Substitutions in a minibinder against an ArsR-type protein

The target was an HTH arsR-type domain-containing protein from Eubacteriales.

Target sequence: MSNERENALDKKFHALSNQTRREILMRLNQKPHSAGEIAGYFQITPASISYHLSLLLKSGLICCRQVEKRRIYSINRGSLDEVYLWLTGLYQSQI

Starting binder sequence: SQEEREKIIEEAENYEPMKDLLEDMGGDLSKEEFLKQFDEYMQAMKNDGHDPGYTKEDLAKFKKILKELSDEEFEEFVKKYQ

Co-folded model of the target and the binder:
Amino acid sequence: MSNERENALDKKFHALSNQTRREILMRLNQKPHSAGEIAGYFQITPASISYHLSLLLKSGLICCRQVEKRRIYSINRGSLDEVYLWLTGLYQSQI
Amino acid sequence: SQEEREKIIEEAENYEPMKDLLEDMGGDLSKEEFLKQFDEYMQAMKNDGHDPGYTKEDLAKFKKILKELSDEEFEEFVKKYQ
């Protein structure tokens, strides 16, 4: 049980450890996007964006749904809470 | 052709990067453009320090299978992910 929580948290921190993925999250925080729309904000290939989205999906920090003929990605607010609670718990541990 | 399509589907399930590319962009790319994007996905993994867990031989086999598809067979393969 604790190993499963630690593994899930490790995946989230690994996903957050990359600048491109953090910038993707900032865009998705504004509104949902397709991979092509996200690629338009960056000077990297659509395939590179697709890789980063896959890693974010596996971490649980984002979700996707099929809308017509494209996948639309969105932030998973509940999953972010685990990171937030860990960080704030650490920060507040002296109280 | 049917047998080749079934083999490619089975191998696509073994290559998660392929599934992601098909679902994100497969319907809008020619076969040649798609193979280029696959190489770039693998490079992004490598640049990020991820080991994909595939041998060079496995990747070459998979790319050879895709190259052997006709354009019509490739479109049928991609349509499954649309």

Nothing here was measured; every structure and outcome is a prediction.

Round 1 applied D24L/E40S/Y41V to the starting binder, the first reference. D24 had hydrogen-bonded to target S50 and Y73, and E40 to target T45, while Y41 lay against target S50 and Y51. The variant underperformed badly in silico and could not be placed reliably, perhaps because it gave up both polar contacts and aromatic bulk.

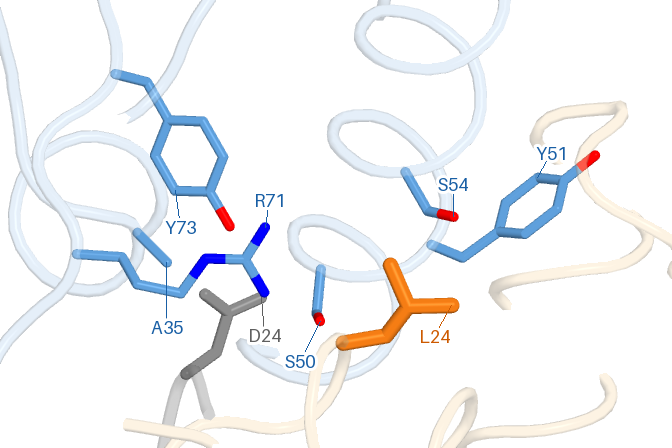
D24L overlaid on the earlier pose near target S50 and Y73, with the old side chain gray, the new orange and target residues blue. Only one of the repeated predictions is pictured each time, with dashes for its possible hydrogen bonds; the discussion ignores those that don't recur across predictions.

Round 2 tried Q37F/M45H. Q37 had hydrogen-bonded to the backbone of target A47, and M45 had touched target Y51. The pair was predicted to be very harmful. No dependable pose emerged to explain why, although phenylalanine cannot make glutamine's hydrogen bond.

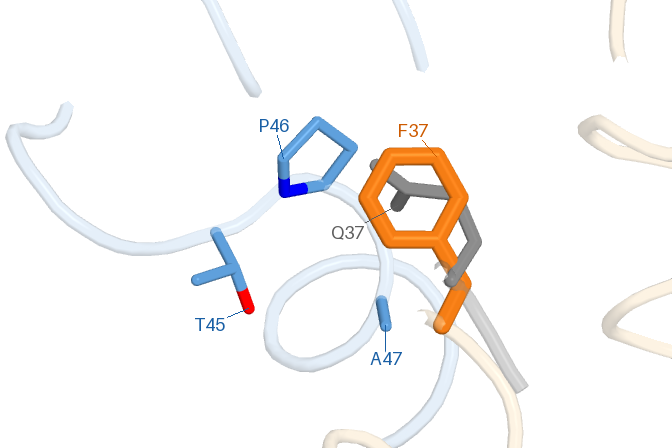
Q37F beside target T45, P46 and A47.

Round 3, Y41F/M45L/H50L, changed three residues around target Y51, to which H50 had hydrogen-bonded. It fell far behind in silico. The binding geometry was uncertain, but polar groups may matter in this largely hydrophobic cluster.

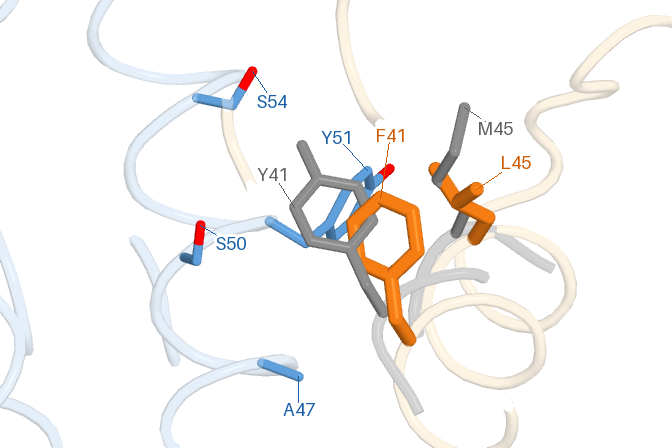
Y41F/M45L near target S50, Y51 and S54.

Round 4 introduced E40D/D48T. E40 had hydrogen-bonded to target T45, while D48 formed a salt bridge with target R21 and a hydrogen bond with target Y51. The predicted harm was large, and without a trustworthy pose the cause stayed unclear.

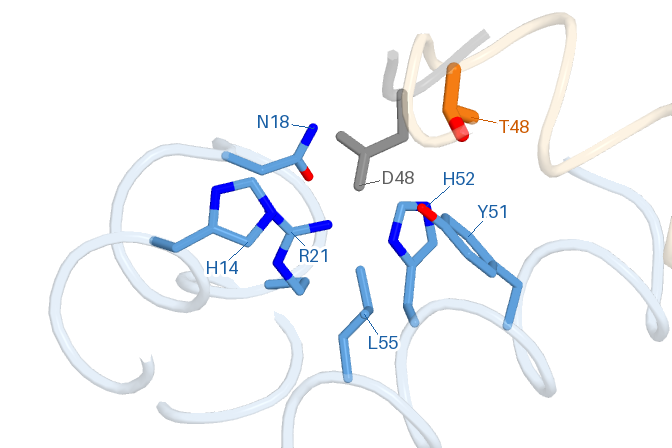
D48T near target R21 and Y51.

Round 5 made L22I/M25F in the binder's second helix. L22 had no stable target contact, and M25 touched target P46. This variant greatly outperformed the reference in silico and replaced it. F25 reached target A35, A39, P46 and I49, while I22 stayed off the interface. The ring probably covered this hydrophobic patch better, outweighing the loss of D48's salt bridge, though neither substitution was tested alone.

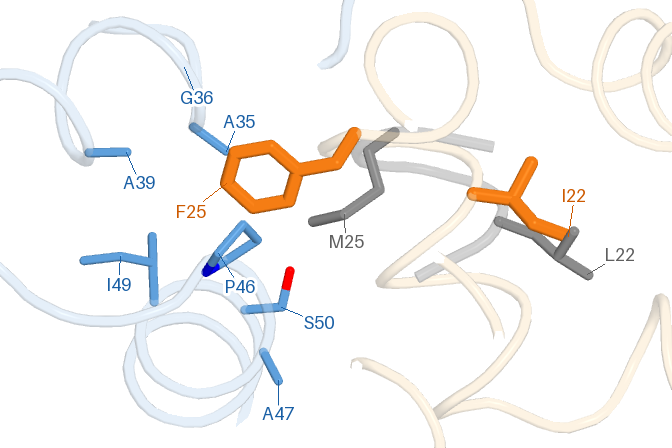
L22I/M25F with target A35, A39, P46 and I49.

Round 6 tested F25I/Y41L/Y81H. F25 had covered that patch, Y41 had touched target S50 and Y51 and hydrogen-bonded to target S54, and Y81 had grazed target Q66. The set was predicted to be very harmful. I25 retained only target P46, and L41 only target Y51, suggesting that smaller aliphatic side chains could not span the same surfaces.

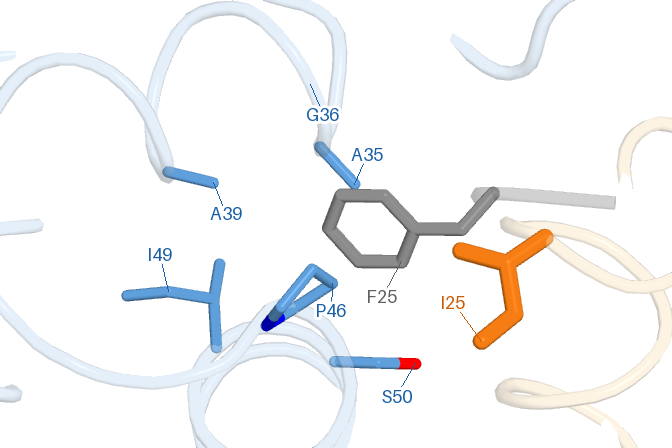
F25I facing target A35, A39, P46 and I49.

Round 7 combined Q37M/A44V/H50E. Q37 had contacted target P46 and A47, while A44 touched target Y51 and the loop residue H50 hydrogen-bonded to it. Predicted to be helpful, these substitutions joined L22I/M25F in the reference. M37 kept the packing without the backbone hydrogen bond, V44 added target S48, and E50 hydrogen-bonded to target H14 while resting against target Y51 and L55. D48 regained its salt bridge, although F25 lost target A39 and I49. Fuller contact around target Y51 may explain the shared gain.

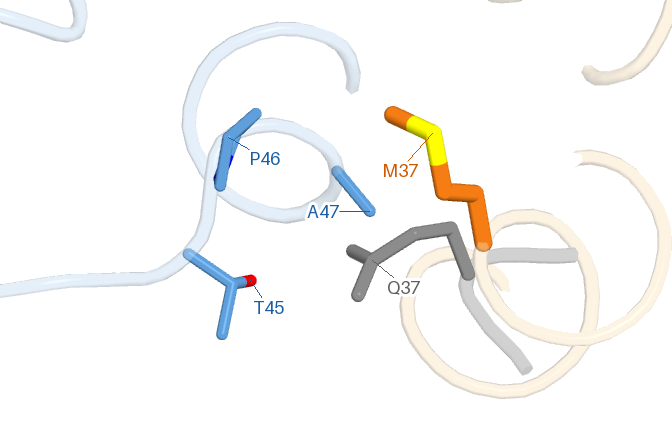
Q37M beside target P46 and A47.

Round 8 tried L21H/E40V, where L21 had touched target A47 and E40 target T45. The variant underperformed severely in silico. H21 shifted to target S50 and V40 to target A47, and D24 lost its hydrogen bond to target S50. Histidine may have disturbed its polar neighbours.

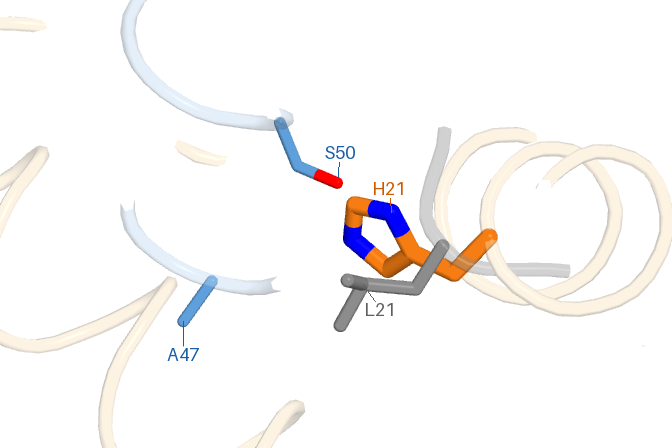
L21H near target A47 and S50.

Round 9 made L21H/V44A, altering the residues against target A47 and against target S48 and Y51, respectively. A large loss was predicted. H21 hydrogen-bonded to target S50 and A44 kept valine's partners, but M37 lost target P46 and A47. The new bond apparently could not compensate for the lost packing.

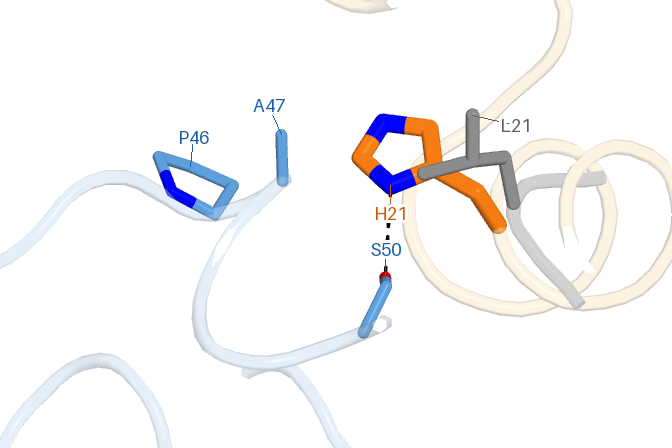
L21H with target P46, A47 and S50.

In round 10, L21H/L69Y changed the leucine on target A47 and a loop leucine with no lasting target contact. The pair was predicted to be harmful. Y69 stayed off the interface, while H21 hydrogen-bonded to target S50 and D24 ceased to, possibly just trading one bond for another.

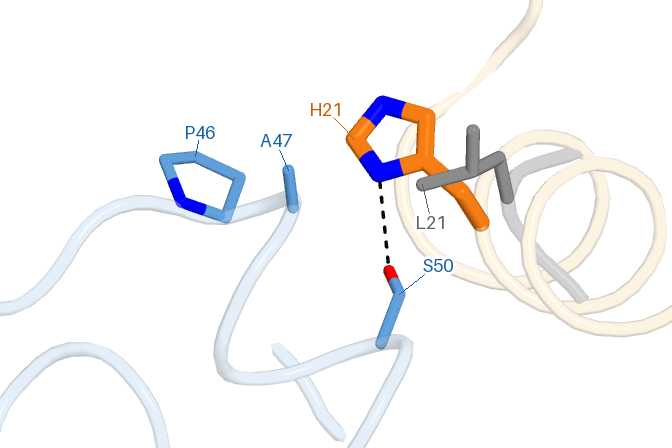
L21H beside target P46, A47 and S50.

Round 11 tested L21H/M37Q. Both old residues had touched target A47, and M37 also target P46. In silico, the reference far outperformed this variant. H21 again took D24's place as partner to target S50, and Q37 only brushed target A47. Every histidine variant had lost ground, suggesting that binder position 21 preferred leucine, though L21H was never isolated.

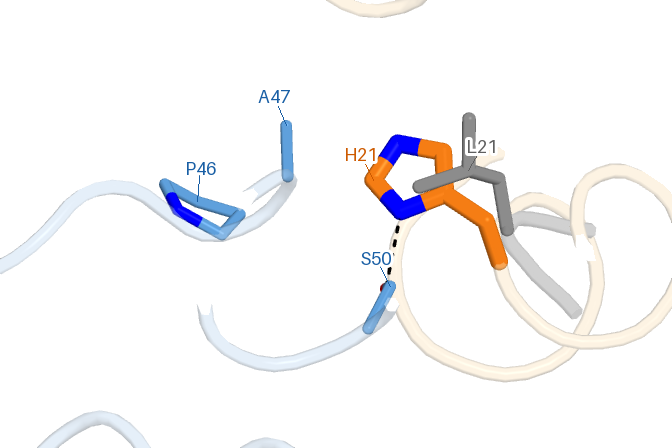
L21H against target P46, A47 and S50.

Round 12 introduced E16N/E40Y/M45F. E16 had skimmed target S54 and K58, E40 had touched target T45, and M45 target Y51. The combination was predicted to be very harmful. F45 kept its partner, but N16 made no stable contact and Y40 scarcely reached target A47. D20 and Y41 both lost hydrogen bonds to target S54, perhaps because the bulky rings shifted the binder.

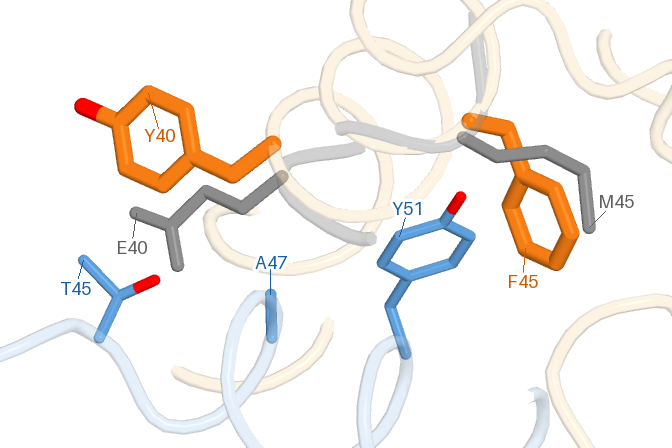
E40Y/M45F near target T45, A47 and Y51.

Round 13 tried P17A/M37Q. P17 had no persistent target contact, whereas M37 rested on target P46 and A47. The variant underperformed heavily in silico. Q37 kept both partners and recovered its backbone hydrogen bond, while Y41 lost its bond to target S54. These contacts hardly explained so large a drop; removing proline might have altered the second helix.

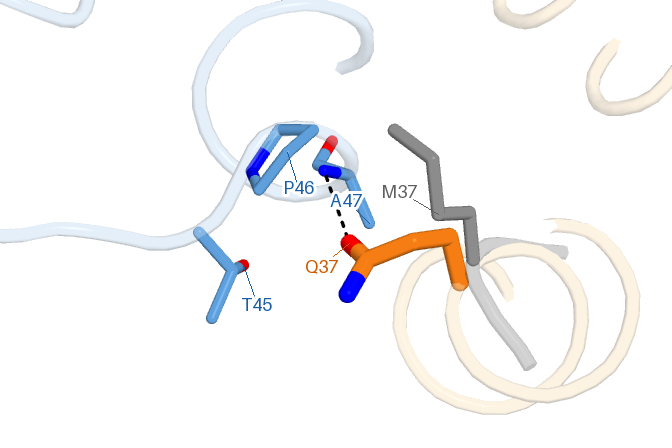
M37Q beside target P46 and A47.

Round 14 made E40M/E50S. E40 had touched target T45, and E50 had contacted target H14, Y51 and L55. The prediction was that this did harm. M40 kept its partner, but the new serine only hydrogen-bonded to target Y51, probably being too short to reach target H14.

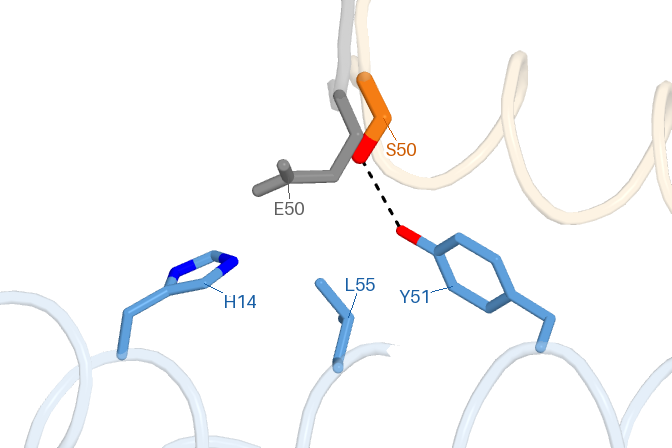
E50S with target H14, Y51 and L55.

Round 15 combined D20S/E23D/E40H. D20 and E23 had formed salt bridges with target R71, D20 also bonding to target S54, and E40 had touched target T45. The result underperformed in silico. S20 hydrogen-bonded to target S50 and S54, D23 kept its bridge, and H40 bonded to target S48. The added hydrogen bonds may not have repaid the loss of a negative charge beside the arginine.

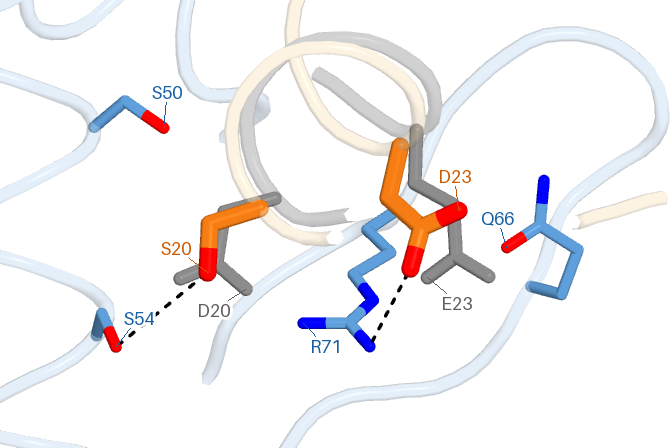
D20S/E23D near target S50, S54 and R71.

Round 16 tested M37K/D48Y. M37 had lain against target P46 and A47, and D48 had engaged target R21 and Y51. Severe harm was predicted, with no credible pose. Placing a charge on a nonpolar patch and removing a salt bridge were both plausible causes.

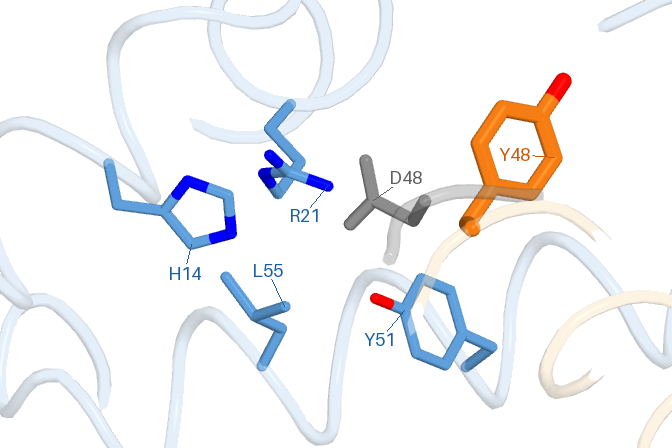
D48Y overlaid on the earlier pose near target R21 and Y51.

Round 17, Y41K/M45V, replaced two side chains that had rested on target Y51. It underperformed by a wide margin in silico. K41 merely grazed target T45 and P46, V45 had no stable contact, and D48's salt bridge disappeared, suggesting that the third helix had lost its seating.

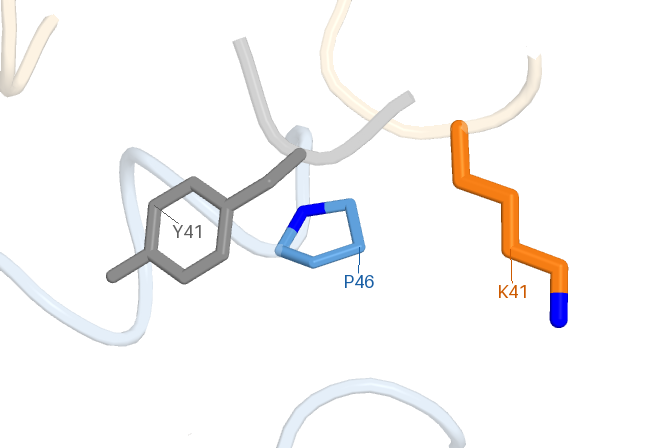
Y41K near target P46, with the old binder overlaid on the new pose.

Round 18 introduced D20H/M37A/E40I. D20 had bonded to target S54 and R71, M37 had touched target P46 and A47, and E40 target T45. The set was predicted to be harmful. H20 simply leaned on target S54, I40 moved to target A47, and A37 hardly reached that alanine. Lost polar bonds and thinner packing probably both contributed.

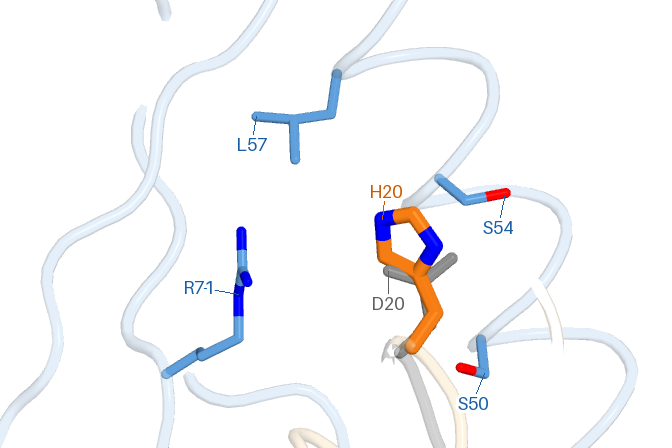
D20H near target S54 and R71.

The best design came from round 7 and carried L22I/M25F/Q37M/A44V/H50E. It far outperformed the starting binder in silico, with a confidently modelled interface.

Final binder sequence: SQEEREKIIEEAENYEPMKDLIEDFGGDLSKEEFLKMFDEYMQVMKNDGEDPGYTKEDLAKFKKILKELSDEEFEEFVKKYQ

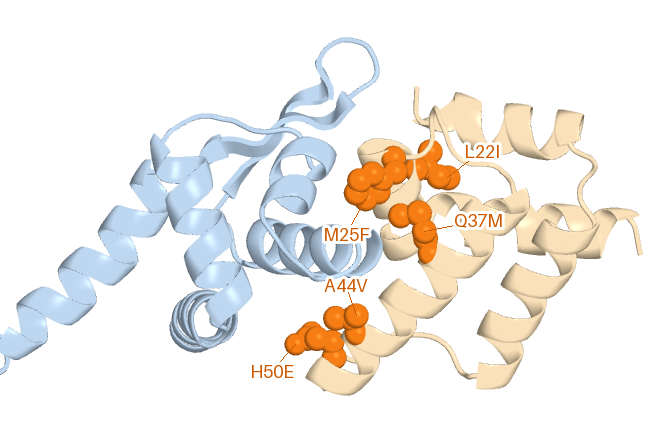
The final complex, with the target pale blue, the binder pale orange and side chains changed from the start as orange spheres.

The predictions favored a binder that covered two neighbouring target surfaces with hydrophobic side chains. Leucine at 21, an aromatic ring at 25 and methionine at 37 covered target A35, P46 and A47. Tyrosine at 41, valine at 44 and methionine at 45 gathered around target Y51. Acidic residues bordered these patches: D20 and E23 faced target R71, D24 bonded to target S50 and Y73, D48 paired with target R21, and E50 reached target H14.

Because substitutions always came in groups, these preferences remain inferences. The predictions favored keeping glutamate at binder position 40 and avoiding histidine at 21, smaller side chains at 25 or 41, lysine on either patch, and removal of the bordering acids, even in exchange for new hydrogen bonds.